Designing a nanobody against a charged helical protein

A surface crowded with charged side chains is hard to bind. Water already satisfies those groups, so a binder must replace the water it displaces with well-placed partners while keeping like charges apart. Our target, a periplasmic protein from an unclassified Sulfurovum (possibly just one domain of it), poses this problem with helices rich in glutamate, aspartate, lysine and arginine.

Target sequence: MKTKLSILAVALALSSTLWANPTVEQAMIKQEIRDIKNDQKEIRRDVKELKVDQRELKKDQIDLQRAKQTGKPALVKNARKEVIEDRREIRDDRRELRDDRRDLRKDRRYHRHYRHHKPHHPRYYR

Starting nanobody: DVQLQASGGGSVQAGGSLRLSCVASQNISSFYSVGWYRQVPGSQRERVALINDDDIVYAGSVEGRFTISRDNAKNSIYLQMNNLKPEDSAVYYCRAKRFIDYWGQGTQVTVSS

In silico complex, binder last:
Amino acid sequence: MKTKLSILAVALALSSTLWANPTVEQAMIKQEIRDIKNDQKEIRRDVKELKVDQRELKKDQIDLQRAKQTGKPALVKNARKEVIEDRREIRDDRRELRDDRRDLRKDRRYHRHYRHHKPHHPRYYR
Amino acid sequence: DVQLQASGGGSVQAGGSLRLSCVASQNISSFYSVGWYRQVPGSQRERVALINDDDIVYAGSVEGRFTISRDNAKNSIYLQMNNLKPEDSAVYYCRAKRFIDYWGQGTQVTVSS
């Protein structure tokens, strides 16, 4: 009975001491902050890309209306193809922005949880 | 009509640099959107870098390593590629847009480890 309790208490204490190493904890915190900063950078890029693609769609929609006024089927076909491609790119941009915003929320929640609770085990990022 | 001639591709070792050039047959100042795309056989063409009016955008995988520029006096669009990786191996196409898209024929970039 005393041997079981002593071994378990020592194992828990050693595990807590190993994972509470200040150098390892600081490295993990620095990586979490870097991940958040990278997420914010990616979101800024996604927003700019979406704005650029939306501007291109607006211009291509105007060009499609001009092509329709010419009555030339080849011009209308080409202009419509550009609008379709622009809409596909905007769909992809919105998906990427949504995914990157989700990553930021996850990384912020993990960082806050780590800061307010001592981790049971350190985490290694690849 | 408008013709784009891409060049500057080649084989380099990882970490190396290449500069791609794209020369247009007409004054490129009239194109509000110019860019570089790349394609690996069997995959969709990926946008690498774009100048759209005053905005410049890069794919996340190349940001900080590649720089797009245009020189209206030389009717040229450039892509400076630094710190190249094997994953950057592809055929690179330039694109210029005014009313419709104009595409270059492509230039092969091969990065070996």

All structures here are models, and every effect on binding is a prediction drawn from them. Residues are numbered sequentially along each chain, not by an antibody scheme. Each variant is built on, and compared with, the baseline, meaning the best design so far. The starting nanobody cannot be placed reliably on the target.

The first variant, L50V/D101H, is predicted to impair binding. It shortens a hydrophobic side chain in CDR2 and removes a negative charge from CDR3. Neither it nor the baseline has a dependable pose, so no contact can explain the result.

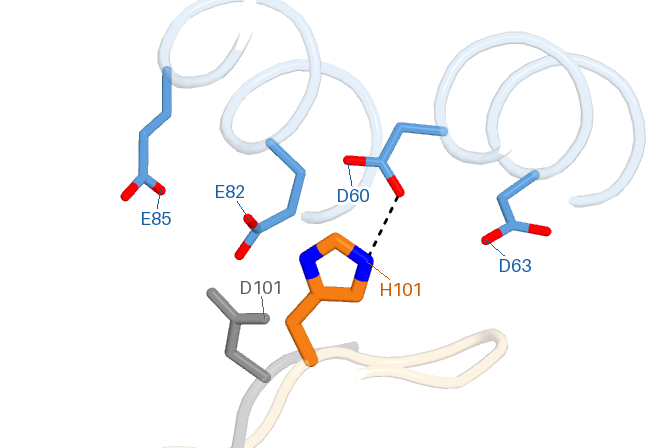
D101H near target Asp60, Asp63, Glu82 and Glu85, with the old side chain gray, the new one orange and target residues blue. In every panel, a dashed line is a polar contact in that particular model; the text counts only contacts that most of the models share.

With K97L, predicted affinity is lower. Leucine replaces a positive charge in CDR3 with hydrocarbon, plausibly a poor trade against so many carboxylates, but the binding mode remains unresolved.

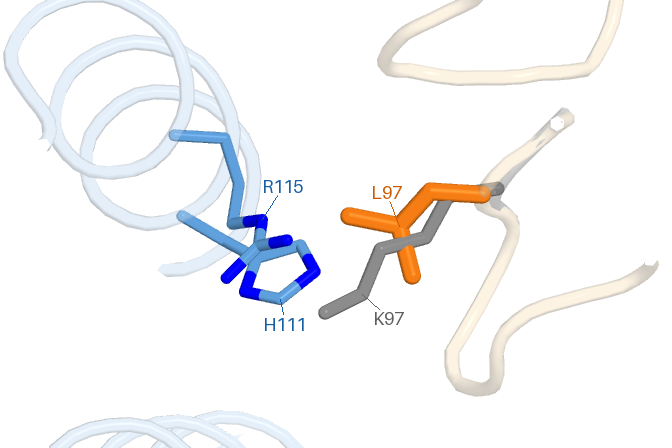
K97L with target His111 and Arg115, the old binder superimposed on the new pose.

Y32F comes out behind in the prediction. This CDR1 mutation keeps the aromatic ring and deletes its hydroxyl. The pose is still uncertain, so we cannot point to a lost hydrogen bond.

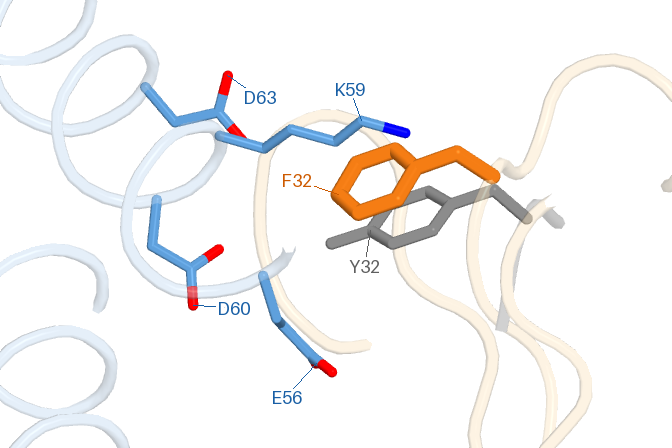
Y32F with target Glu56, Lys59, Asp60 and Asp63.

D101S is predicted to stabilize the complex greatly, and it becomes the baseline. The nanobody now has a defined pose, in which Ser101 of CDR3 hydrogen bonds to target Glu82 through both its backbone and its side chain. Aspartate would probably repel that glutamate, whereas a small, neutral hydroxyl can donate a hydrogen bond to it.

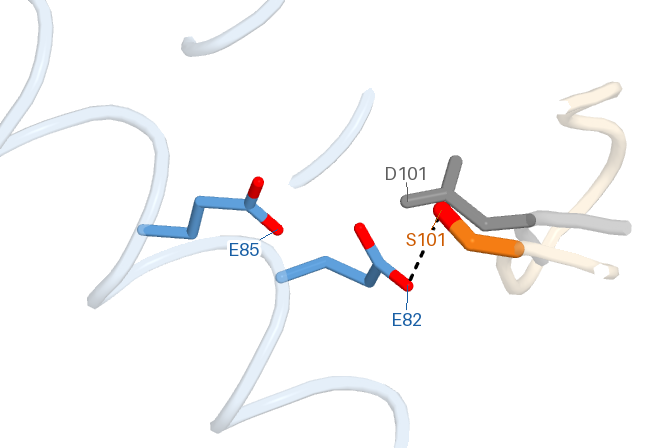
D101S with target Glu82 and Glu85.

Predicted affinity is essentially unchanged by D55E in CDR2, so the baseline stays. Binder Asp55 rests against target Val52 and forms a salt bridge with target Arg55. The longer glutamate keeps the Val52 contact but loses the bridge, and binder Asn52 and Arg95 lose links to target Arg55 and Glu56, respectively. The contacts do not explain why this costs so little.

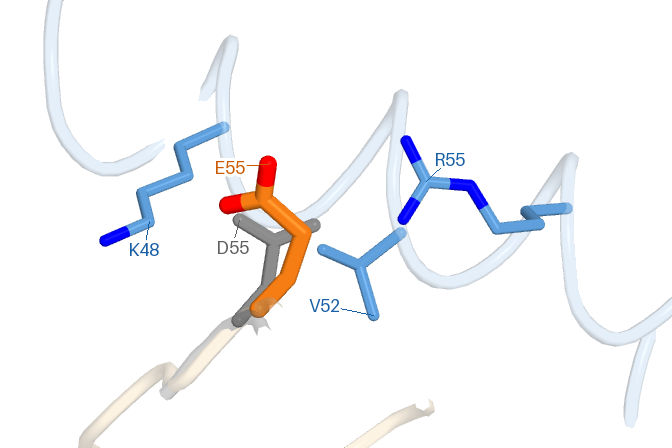
D55E with target Lys48, Val52 and Arg55.

R95N is predicted to destabilize the complex severely. Arg95 in CDR3 forms salt bridges with target Glu56, Glu82 and Glu85, while the short, neutral asparagine makes no lasting contact. Binder Phe99 also leaves target Ala67 and Leu75. A long cationic side chain seems to anchor the loop among these acids.

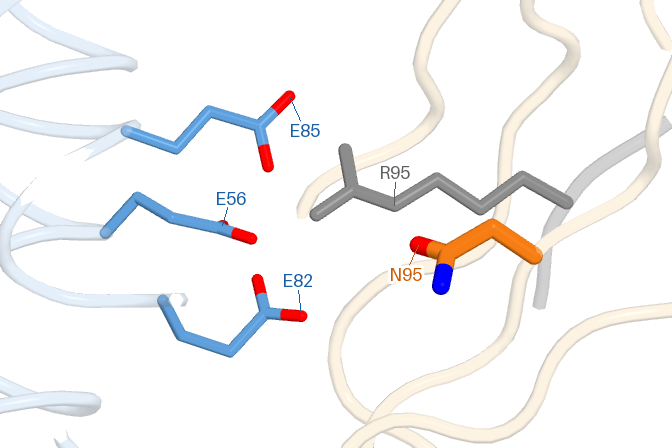
R95N with target Glu56, Glu82 and Glu85.

The pair D53Y/S101H gives lower predicted affinity. In CDR2, Asp53 gives up its salt bridge with target Lys59, and the tyrosine leans on target Arg55 instead. His101 touches and hydrogen bonds to target Glu82, but without the backbone bond that serine makes. Either mutation could be responsible.

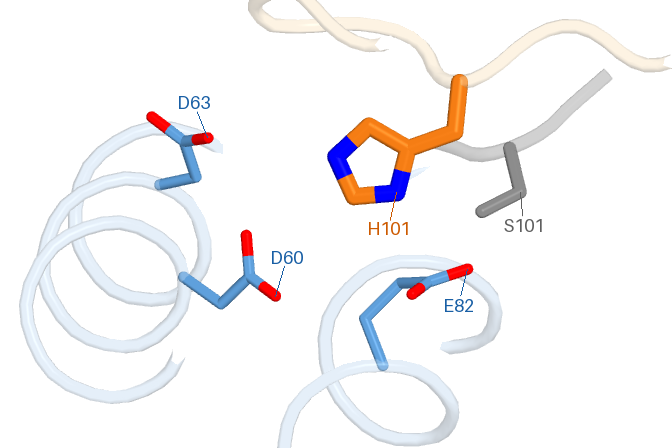
S101H with target Asp60, Asp63 and Glu82.

S101T is predicted to impair binding. Threonine keeps a hydrogen bond to target Glu82, but the backbone bond disappears, as do links from binder Tyr32, Asn52 and Lys97 to target Asp60, Glu56 and Asp86, respectively. One extra methyl group may be enough to shift the loop.

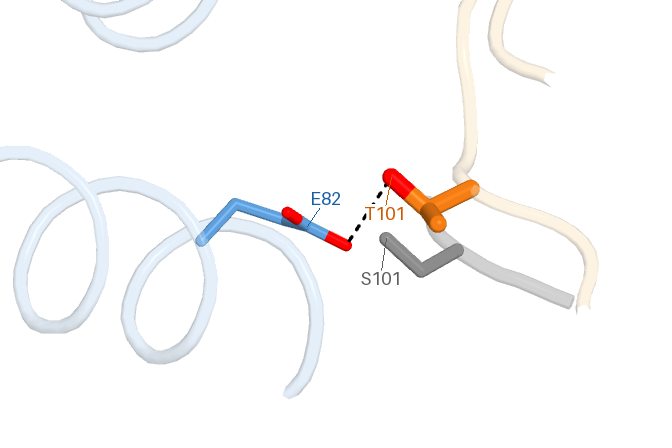
S101T with target Glu82.

S101Y comes out far behind in the prediction. Serine's bonds to target Glu82 give way to a model with no trustworthy pose. Tyrosine also carries a hydroxyl, but at the end of a large ring that probably cannot fit the same way.

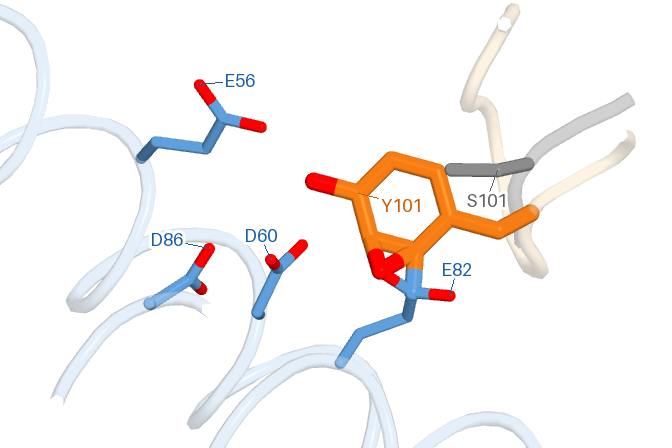
S101Y with target Glu56, Asp60, Glu82 and Asp86.

For K97N/S101R, predicted affinity is much lower. In the baseline, binder Lys97 forms salt bridges with target Glu56, Asp60, Glu82 and Asp86, and Ser101 holds Glu82. The variant has no reliable placement. Its net charge is unchanged, which suggests that where a charge sits matters, although the two mutations cannot be judged separately.

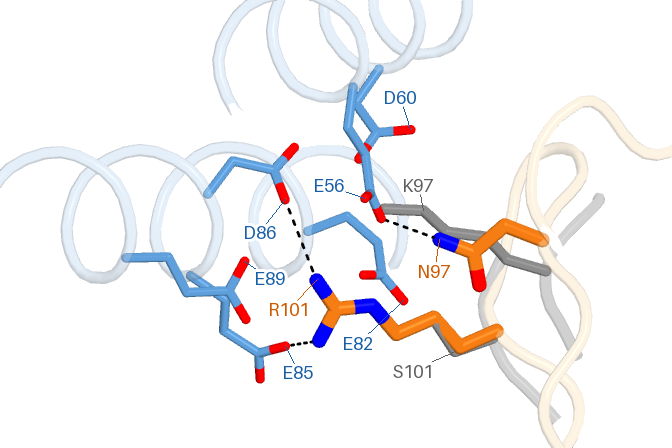
K97N/S101R with target Glu56, Asp60, Glu82, Glu85, Asp86 and Glu89.

V57L/R98S is predicted to improve binding, and both mutations enter the baseline. Val57 in CDR2 contacts target Lys48 and Val52, and the longer leucine reaches Glu49 as well. The carbon stems of charged residues can offer nonpolar surface to such a side chain. In CDR3, Arg98 has no persistent partner, and serine only grazes target Asp63. The added packing may outweigh a few losses elsewhere, including the bridge from binder Lys97 to target Asp86, but neither mutation is tested alone.

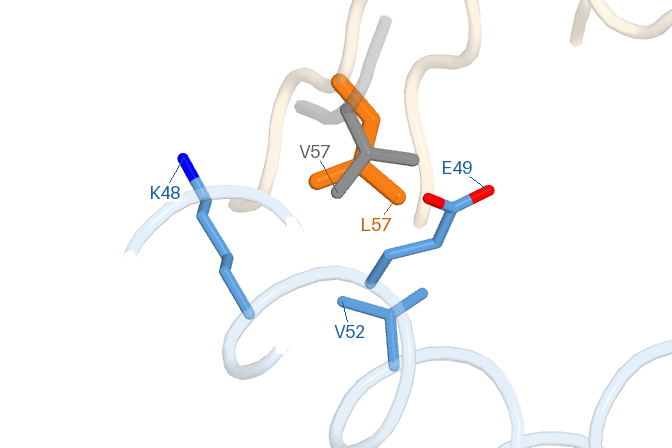
V57L with target Lys48, Glu49 and Val52.

N52Q/K97N is predicted to destabilize the complex strongly. Asn52 in CDR2 hydrogen bonds to target Arg55 and Glu56; glutamine keeps Glu56 but trades Arg55 for the backbone of target Val52. At binder position 97, salt bridges to target Glu56, Asp60 and Glu82 shrink to neutral hydrogen bonds with Glu56 and Asp60. Binder Ser101 also loses its backbone bond. Every variant lacking Lys97 has fallen behind, which suggests its charge matters, though Gln52 may share the blame here.

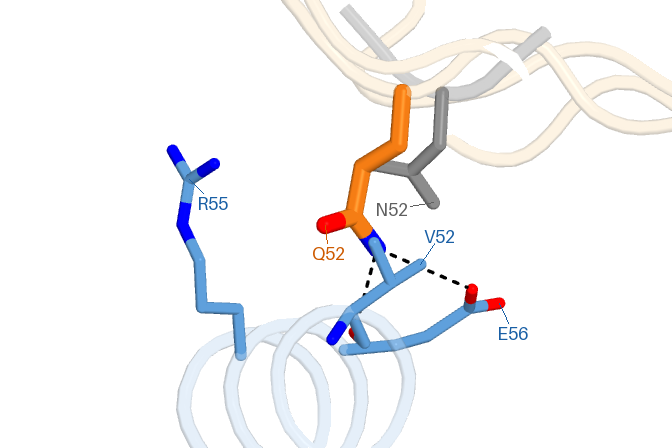
N52Q with target Val52, Arg55 and Glu56.

With S33K, predicted affinity is higher, and the mutation is carried forward. Ser33 in CDR1 only brushes target Glu56, whereas lysine lies along it and forms a salt bridge. Neighboring binder Tyr32 gains a hydrogen bond and close contact with the same glutamate, and binder Arg95 gains a bridge to target Glu85. These gains apparently outweigh losses that include the bridges from framework Arg47 to target Glu49 and Glu89.

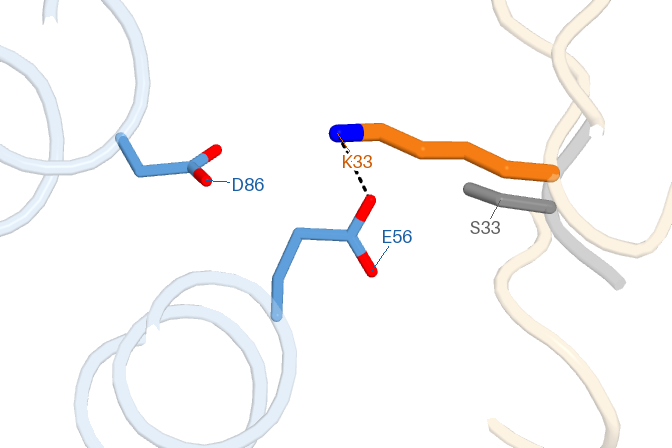
S33K with target Glu56 and Asp86.

L57M/R95K comes out about level in the prediction and is not adopted. Met57 keeps contact with target Glu49 and Val52 but not Lys48. Lys95 preserves arginine's salt bridges to target Glu82 and Glu85. Set beside the asparagine result, this suggests that binder position 95 needs reach and positive charge more than arginine specifically, though the paired mutations could mask each other.

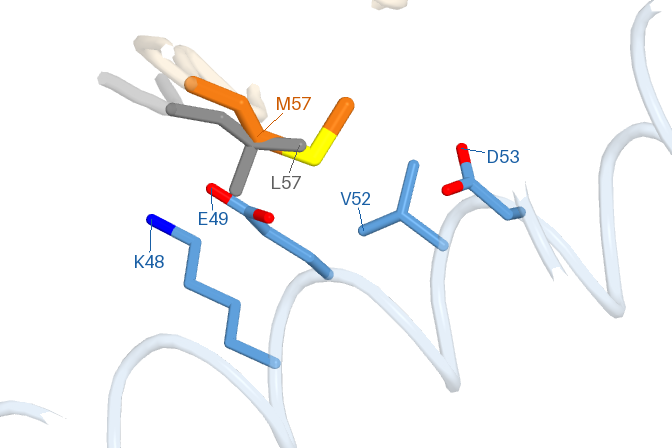
L57M with target Lys48, Glu49, Val52 and Asp53.

S101W is predicted to impair binding sharply. Tryptophan lies against target Glu82 and hydrogen bonds to it, but serine's backbone bond is lost, as is the one from binder Ile56 to target Lys48. As with histidine and threonine, a larger side chain seems to keep the main chain from its partner, and extra contact does not compensate.

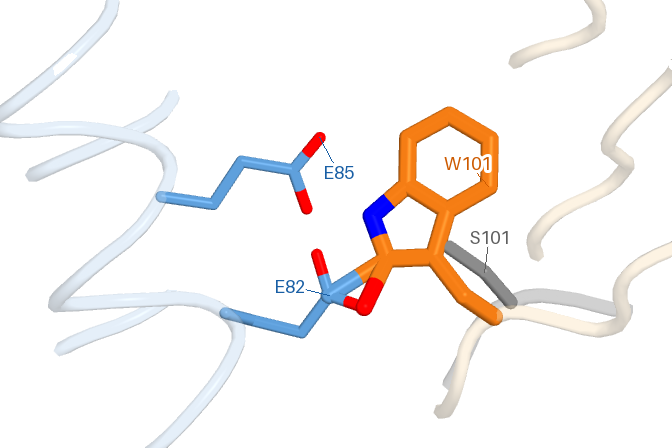
S101W with target Glu82 and Glu85.

L57F leaves predicted affinity about where it is, and leucine stays. Phenylalanine covers the same target residues, Lys48, Glu49 and Val52. Elsewhere, binder Lys33 gains a salt bridge to target Glu89, but binder Asn52 loses its bond to target Glu56, and framework Arg45 approaches the like charge of target Arg88. The ring appears to be tolerated without net benefit.

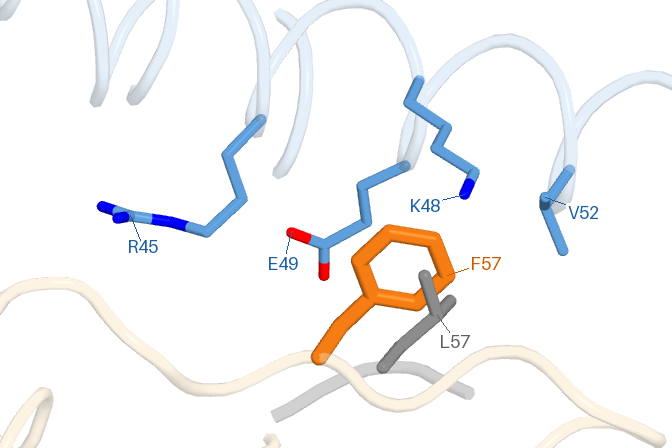
L57F with target Arg45, Lys48, Glu49 and Val52.

D55Y is predicted to destabilize the complex. Tyrosine keeps aspartate's contact with target Val52 but cannot form its salt bridge to target Arg55. Binder Ile56 and Arg95 also lose their links to target Lys48 and Glu85, respectively. Since glutamate loses the Arg55 bridge without a clear penalty, the ring's bulk or the missing negative charge may matter more than that one pairing.

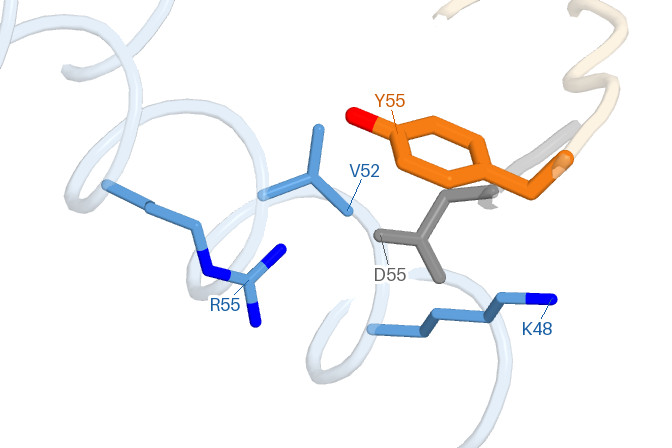
D55Y with target Lys48, Val52 and Arg55.

The best design overall carries S33K/V57L/R98S/D101S. Its predicted affinity is far higher than that of the starting nanobody, and its interface is modeled with confidence.

Final nanobody: DVQLQASGGGSVQAGGSLRLSCVASQNISSFYKVGWYRQVPGSQRERVALINDDDILYAGSVEGRFTISRDNAKNSIYLQMNNLKPEDSAVYYCRAKSFISYWGQGTQVTVSS

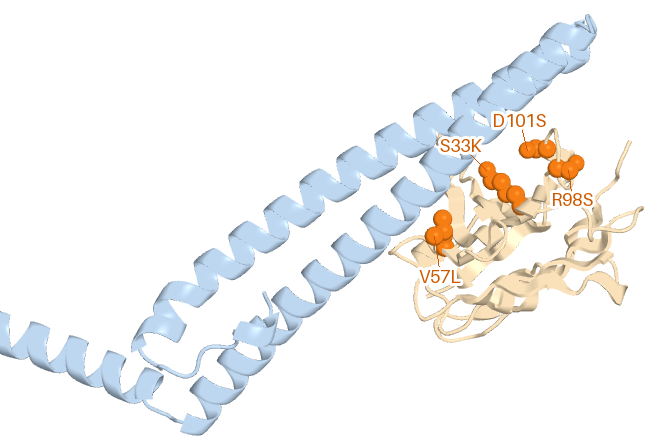
The final complex, with the target pale blue, the binder pale orange and side chains that differ from the start as orange spheres.

What does this target want from a binder? The predictions favor long, positively charged side chains aimed at its acidic cluster: binder Lys33 at target Glu56, Lys97 at Glu56 and Asp60, and arginine or perhaps lysine at position 95 facing Glu82 and Glu85. Beside them, they favor serine at binder position 101, small enough to engage target Glu82 with both backbone and hydroxyl. Binder Tyr32 and Asn52 add hydrogen bonds to target Glu56.

Toward the edges, the models favor a hydrophobic residue at binder position 57 over target Glu49 and Val52, with leucine sufficient, and an acid at binder position 55 near target Arg55. In CDR3, Phe99 contacts target Asp63 and Leu75, and Ile100 contacts Asn78. Framework Arg45, Arg47 and Glu63 pair with target Glu85, Asp53 and Arg45, respectively, although none of these CDR3 or framework contacts is probed by mutation. The predictions argue against an acid or anything larger than serine at binder position 101, neutral residues at 95 or 97, and a bulky ring like tyrosine at 55.